Target, a bacterial DUF3850 domain-containing protein: MARHELKILPQYFDAQLSGAKPFEVRCFDRDYQVGDEILLREIHPPYNVARPGAYTGRTILLIITYLLSGHDFEGIATGYVVLGTKFIAEAVSPNETKN

Starting nanobody binder, numbered sequentially along its chain: EVQLVESGGGVVQPGGSLRLSCAASGSTFSVILSAWYRQAPGKQRELVALILYNGRTHSADSVKGRFTISRVNAKDTVYLQMNSLRPEDTALYYCYMMFARGLGSREYWGQGTLVTVSS

In silico complex, binder last:
Amino acid sequence: MARHELKILPQYFDAQLSGAKPFEVRCFDRDYQVGDEILLREIHPPYNVARPGAYTGRTILLIITYLLSGHDFEGIATGYVVLGTKFIAEAVSPNETKN
Amino acid sequence: EVQLVESGGGVVQPGGSLRLSCAASGSTFSVILSAWYRQAPGKQRELVALILYNGRTHSADSVKGRFTISRVNAKDTVYLQMNSLRPEDTALYYCYMMFARGLGSREYWGQGTLVTVSS
């Protein structure tokens, strides 16, 4: 089982944190599997004048609980996957999620 | 069918210690997450501590430094070491495990073991 680092914009970070968005839609460019960890790293939007695209320091650790891919389900575009997720922890330091 | 069997609850004085244990019985494979939750009367069930398949842990702020979750025997048994117990730790403690299952997962809960902290 692996850990995947993914970038996320603040609006979607907040939705994951609140539980309103217990899923991720991503390009299936990695070998995602149930039980893998996702470390979501929040970034500033590219139009932020001070720090475009920079990490904010906020992170969420998730576990993948379900996979629904475009290869398995007609309603999902080929090459994309919907990852069902369970929230594990919010951290402002990667050390808590690593150790 | 997976069943979780908790033990180790009881009555203890403030400042005391208890060790809860939870064993999965039946065919248990691919445990991805084990945890302890608790529920005090009139309150919502809350996460106490969790341990991932890779051994990483997370604990609620209210128990950090006092409670430690650990795992042995190929992820079939999980423990909660509870030190420096306080009256507010009084609750039913539930074992939780999540298992990988095909393209999805399954969650299992224990029946609960009571911890009472009082003088």
């Amino acid at each position: 089982m692996a850990r995947h680092e993914l970038k996320i914009l603040p609006q979607y970070f907040d939705a994951q944190l609140s539980g309103a968005k217990p899923f991720e839609v991503r390009c299936f460019d990695r070998d995602y599997q149930v039980g893998d960890e996702i470390l979501l790293r929040e970034i500033h939007p590219p139009y932020n004048v001070a720090r475009p695209g920079a990490y904010t320091g906020r992170t969420i650790l998730l576990i993948i609980t379900y996979l629904l891919s475009g290869h398995d389900f007609e309603g999902i575009a080929t090459g994309y996957v919907v990852l069902g997720t369970k929230f594990i922890a919010e951290a402002v330091s990667p050390n808590e999620t690593k150790n | 069918e997976v069943q979780l069997v908790e033990s180790g609850g009881g009555v203890v004085q403030p400042g005391g210690s208890l060790r809860l244990s939870c064993a999965a019985s039946g065919s248990t494979f691919s445990v991805i997450l084990s945890a302890w939750y608790r529920q005090a009367p009139g309150k919502q069930r809350e996460l106490v501590a969790l341990i991932l398949y890779n051994g990483r842990t997370h604990s609620a702020d209210s128990v950090k430094g006092r409670f430690t979750i650990s795992r042995v025997n190929a992820k079939d048994t999980v423990y909660l070491q509870m030190n420096s117990l306080r009256p507010e730790d009084t609750a039913l403690y539930y074992c939780y495990m999540m298992f990988a299952r095909g393209l999805g997962s399954r969650e299992y809960w224990g029946q609960g073991t009571l911890v009472t902290v009082s003088s």

All structures and effects on binding described here came from computational prediction, not from measurement.

## Mutant 1: I32W, L103M

The I32W and L103M substitutions left predicted affinity far below that of the baseline, the starting nanobody. The binder's Ile32 (CDR1) had rested against the target's Met1 and Gly35, and its Leu103 (CDR3) had formed a backbone hydrogen bond with the target's Leu67. The mutant could not be docked reliably, so its contacts offered no explanation.

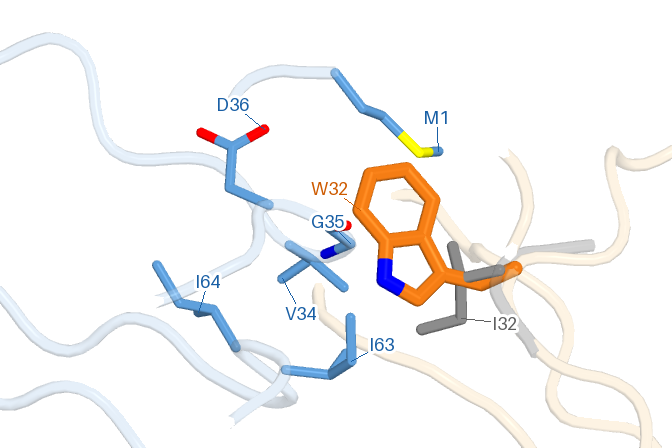
I32W overlaid on the earlier pose near target Met1 and Gly35, with the old side chain gray, the new one orange and target residues blue. Dashes in these pictures mark polar contacts in a single prediction; the text follows the consensus of the predictions, so the two can differ.

## Mutant 2: I32S, N54L, R56K

The I32S, N54L, R56K mutant was predicted to bind far less tightly than the baseline, and its placement was uncertain. In CDR2, Asn54 had hydrogen-bonded to the target's Glu37, while Arg56 had formed a salt bridge with Glu37 but lay near the target's like-charged Arg3. Leucine cannot make that side-chain hydrogen bond, which may have mattered, as may shrinking Ile32.

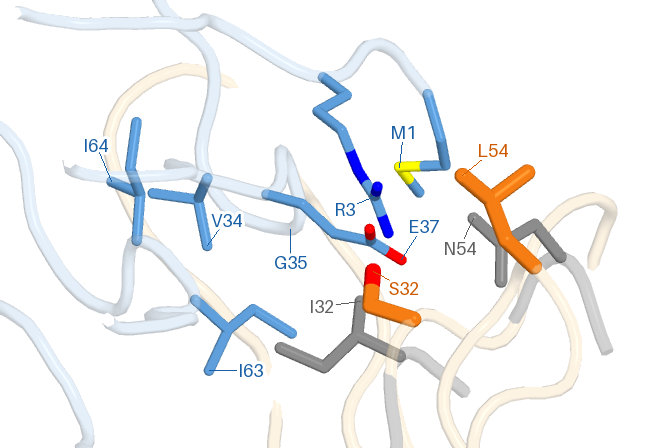
I32S and N54L near target Met1, Gly35 and Glu37.

## Mutant 3: I32F, M98W

When I32F and M98W were applied, modelled binding weakened sharply. No dependable complex emerged. Met98 in CDR3 had lain against the target's Thr65 and Lys86, and an aromatic ring there or at position 32 may have been hard to accommodate.

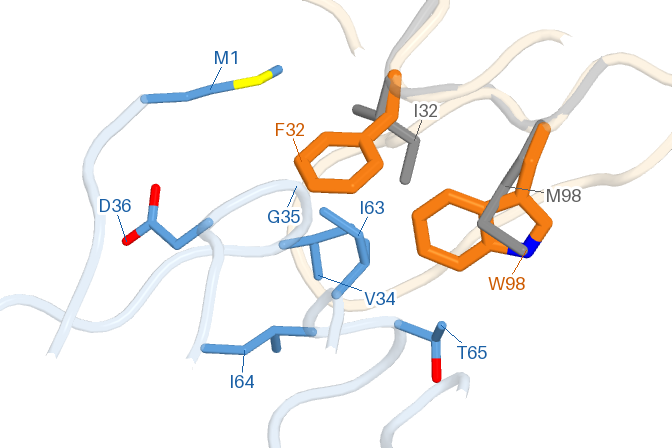
I32F and M98W overlaid on the earlier pose near target Met1, Gly35 and Thr65.

## Mutant 4: H58V, L103R

H58V and L103R raised predicted affinity, and this mutant became the baseline. Arg103 kept the backbone hydrogen bond to the target's Leu67, leaned against that residue and added a salt bridge to the target's loop residue Asp72. Arginine's long stem and charged tip plausibly suited this pairing of a nonpolar residue and an acid.

In CDR2, Val58 only grazed the target's Ile88 and Ala89, whereas histidine had rested on Ala89. The binder's Leu52, Arg56 and Ser105 also gained packing with the target's Ile88, Leu61 and Thr65, respectively. Neither substitution was tested alone.

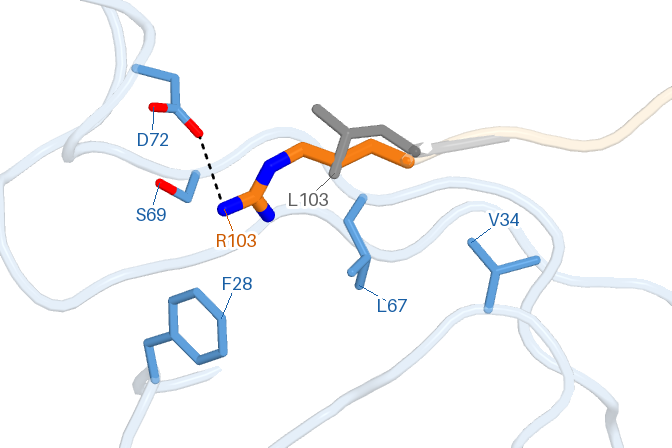
L103R near target Leu67 and Asp72.

## Mutant 5: L33Y, M98S

The L33Y, M98S mutant was expected to bind much more weakly than the baseline. Tyr33 in CDR1 met the target's Lys86 as leucine had. Ser98, however, gave up methionine's contact with the target's Thr65 and found no lasting partner, perhaps being too short. The binder's Ile32 also lost the target's Met1.

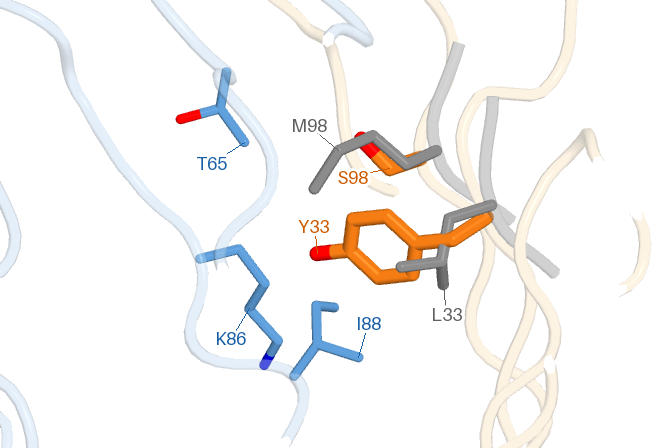
L33Y and M98S near target Thr65, Lys86 and Ile88.

## Mutant 6: I32L, Y96F, G104S

With I32L, Y96F and G104S in place, computed binding weakened. Leu32 retained the target's Met1 and Gly35, and Phe96 in CDR3 retained its Lys86. Ser104, also in CDR3, settled against the target's Tyr66, which glycine had only brushed, and the binder's Val58 gained contact with the target's Ala89. These contacts did not explain the decline.

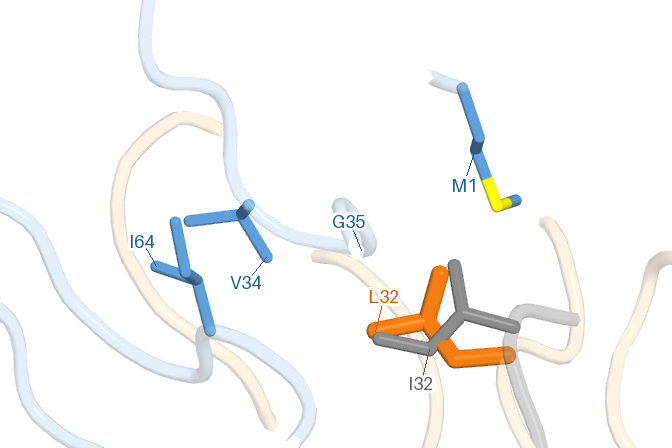
I32L near target Met1 and Gly35.

## Mutant 7: Y96K, R103M

Y96K and R103M left predicted affinity far lower, with no trustworthy binding arrangement. Methionine could not reproduce Arg103's salt bridge to the target's Asp72, and lysine put a positive charge where Tyr96 had met the target's Lys86. Either could have been costly.

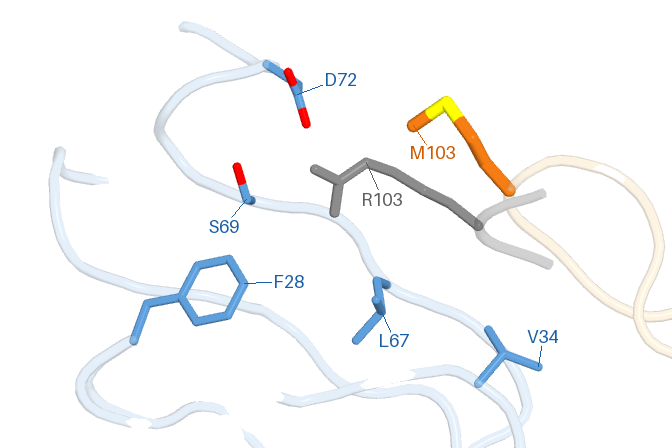
R103M overlaid on the earlier pose near target Leu67 and Asp72.

## Mutant 8: L33W, E107D

The L33W, E107D mutant was predicted to bind far less tightly and could not be placed with confidence. Leu33 had sat against the target's Lys86, which Glu107 in CDR3 had only skimmed. As both mutants with a ring at position 33 had fared badly, bulk there was a plausible but unproven cause.

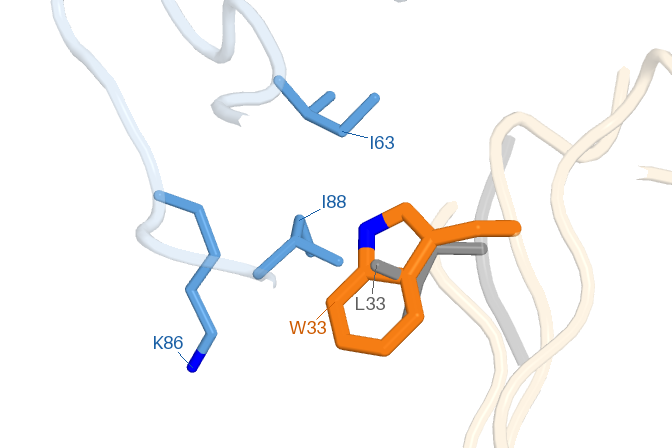
L33W near target Ile63, Lys86 and Ile88.

## Mutant 9: L50F, G104L

When L50F and G104L were applied, modelled binding fell steeply. Phe50 in CDR2 kept leucine's contact with the target's Ile88 and added Lys86, while Leu104 pressed against the target's Tyr66. The binder's Leu33 gained the target's Ile88, and its Tyr53 hydrogen-bonded to the backbone of the target's Ala2.

However, the binder's Leu52 and Arg56 lost their packing with the target's Ile88 and Leu61. The larger side chains may have displaced CDR2, trading established contacts for less useful ones.

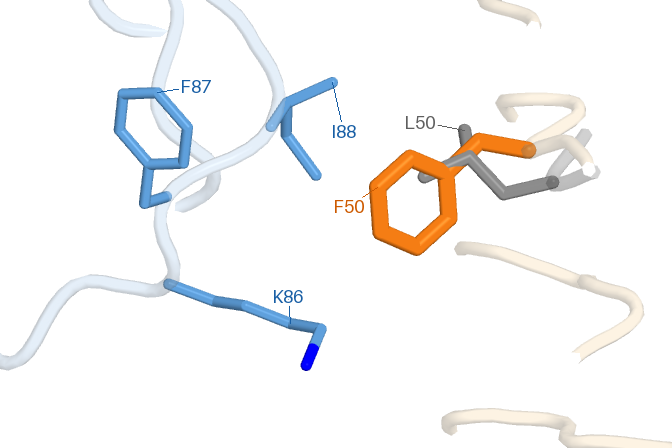
L50F near target Lys86 and Ile88.

## Mutant 10: Y53S, N54S

Y53S and N54S increased predicted affinity, and both were carried into a new baseline. Ser54 preserved the hydrogen bond to the target's Glu37 with a shorter side chain. Ser53 only brushed the target's Met1 and Gly35, where tyrosine had rested on Met1, and the binder's Ile32 let go of Met1 too. Packing against the target's N-terminus thus appeared dispensable, though the contacts did not show where the gain came from.

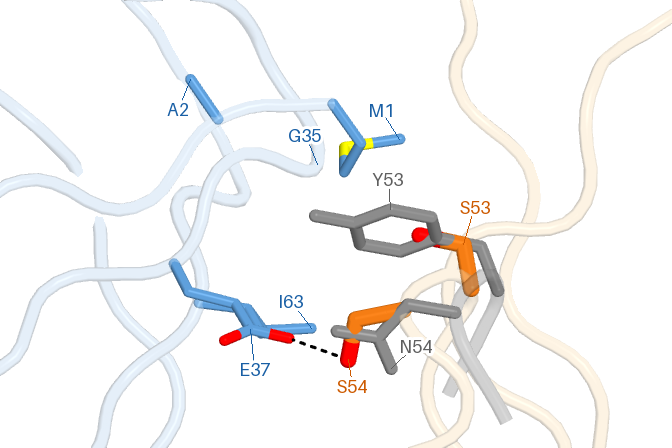
Y53S and N54S near target Met1, Gly35 and Glu37.

## Mutant 11: M98S, R103G

The M98S, R103G mutant was expected to bind far more weakly than the baseline. Ser98 again failed to hold the target's Thr65. Gly103 kept the backbone hydrogen bond to the target's Leu67 but lost the Asp72 salt bridge. That backbone bond, even with a new contact between the binder's Val58 and the target's Ala89, seemed unable to make up for the two shortened side chains.

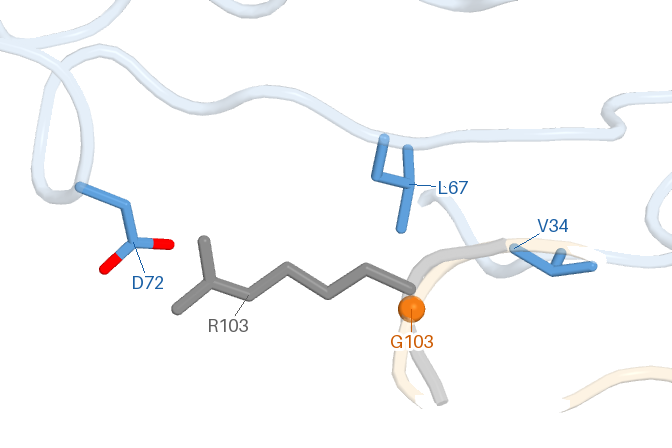
R103G near target Leu67 and Asp72.

## Mutant 12: M98Q, R103F

With M98Q and R103F applied, computed binding weakened. Gln98 made only faint contact with the target's Thr65 and Lys86. Phe103 kept the backbone bond to the target's Leu67 and lay against its Tyr66, Asp72 and Phe73, but offered no charge. The ring may have partly compensated for the missing salt bridge, although the polar residue at position 98 confounded the comparison.

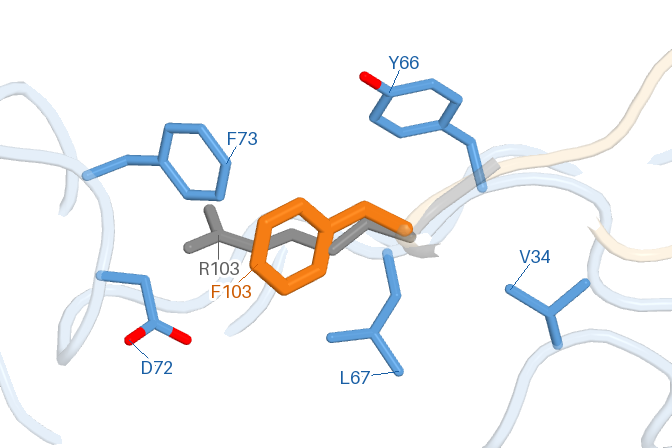
R103F near target Tyr66, Leu67, Asp72 and Phe73.

## Mutant 13: R56T, G102P

R56T and G102P left predicted affinity about where it was, and the baseline was retained. Threonine removed the positive charge beside the target's Arg3 and only lightly touched its Arg3, Glu37 and Leu61. Pro102 in CDR3 lost glycine's marginal contact with the target's Val34. Either both substitutions mattered little or their effects cancelled.

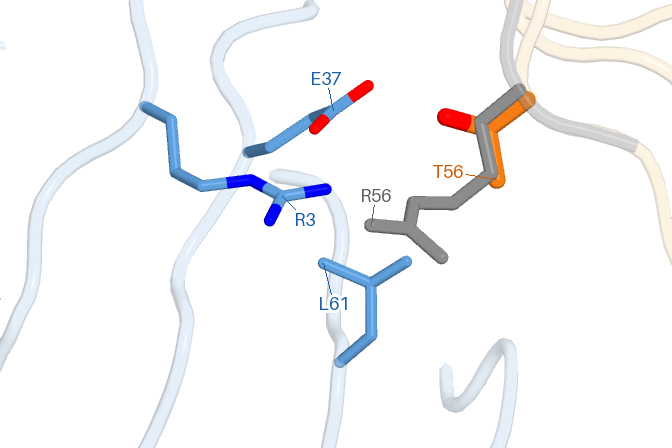
R56T near target Arg3, Glu37 and Leu61.

## Mutant 14: R56V, M98I, E107D

The R56V, M98I, E107D mutant was predicted to bind more tightly and became the baseline. Val56 removed the like charge near the target's Arg3, grazing the same residues as threonine had. Ile98 lay against the target's Lys86, where methionine had met Thr65, and the binder's Ile32 gained the target's Ile63. Position 107 had no persistent contact before or after.

Since removing Arg56 had brought no net gain in mutant 13, the fit of branched, nonpolar Ile98 against the lysine's hydrocarbon stem may have contributed, but it was not isolated.

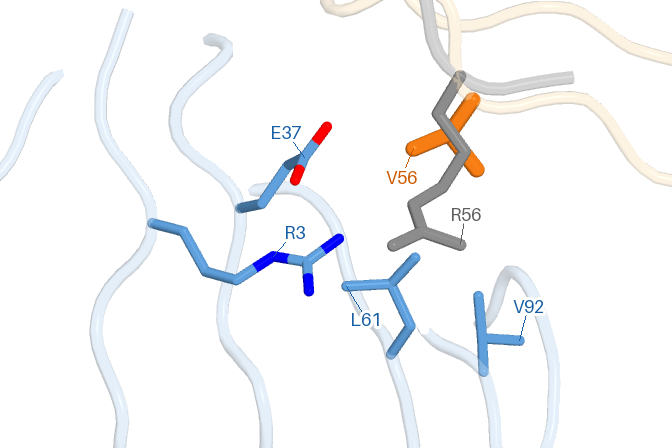
R56V near target Arg3, Glu37 and Leu61.

## Mutant 15: S54N, G102Y

When S54N and G102Y were applied, modelled binding weakened greatly. Asn54 kept the hydrogen bond to the target's Glu37 and added contact with its Met1. Tyr102 found no stable partner, where glycine had skimmed the target's Val34. The binder's Leu33 and Leu52 both lost the target's Ile63, and its Arg103 lost packing with the target's Leu67, suggesting a looser fit across all three binding loops.

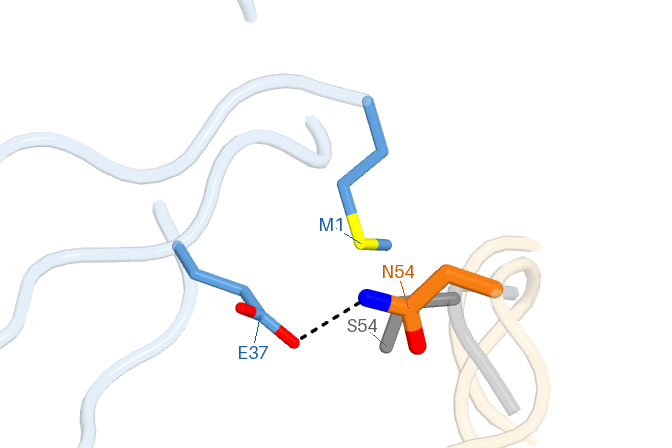
S54N near target Met1 and Glu37.

## Mutant 16: S54N, V56I, Y96N

S54N, V56I and Y96N lowered predicted affinity. Asn54 again bonded to the target's Glu37 and touched its Met1, while Ile56 made the same light contacts as valine. Asn96 lost tyrosine's slight contact with the target's Lys86. These small differences did not clearly explain the result, although both mutants restoring Asn54 had now fallen behind.

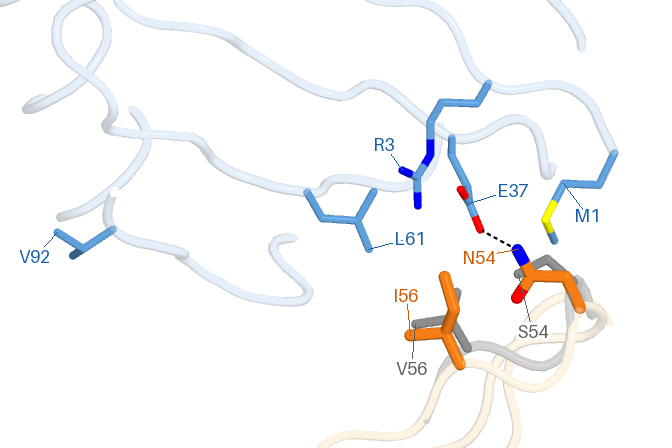
S54N and V56I near target Met1, Arg3, Glu37 and Leu61.

## Final design and target preferences

Mutant 14 was the best overall, with a confidently modelled interface and predicted binding far stronger than at the start. It carried Y53S, N54S, R56V, H58V, M98I, L103R and E107D.

Final sequence: EVQLVESGGGVVQPGGSLRLSCAASGSTFSVILSAWYRQAPGKQRELVALILSSGVTVSADSVKGRFTISRVNAKDTVYLQMNSLRPEDTALYYCYMIFARGRGSRDYWGQGTLVTVSS

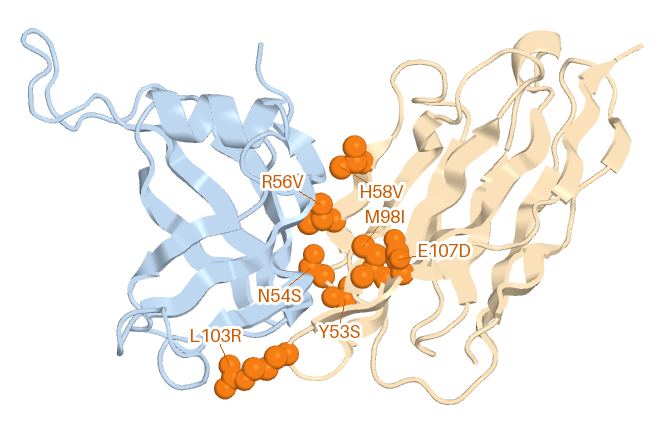
The whole final complex, with the target pale blue, the binder pale orange and side chains that differ from the start as orange spheres.

The predictions favored medium-sized aliphatic side chains over the target's strands. The binder's Ile32, Leu33 and Leu52 covered the target's Ile63, its Leu50 and Leu52 covered Ile88, and its Leu33 and Ile98 met Lys86.

Polar contacts anchored this patch. In CDR3, the backbones of Arg103 and Ser105 paired with those of the target's Leu67 and Thr65, and position 103 did best with a long, positive side chain reaching the target's Asp72. In CDR2, the predictions favored a small hydrogen-bond donor at position 54 for the target's Glu37, alongside a small residue at 53 and an uncharged one at 56.

Because substitutions always came in groups, individual preferences remained inferences. The predictions argued against aromatic rings at binder positions 32, 33, 50 and 98, polar residues at 98, removing the charge at 103, and replacing Tyr96 or Gly104. Added contacts alone did not signal a better design: the favored mutants kept the Glu37 hydrogen bond and the Asp72 salt bridge together with compact nonpolar packing.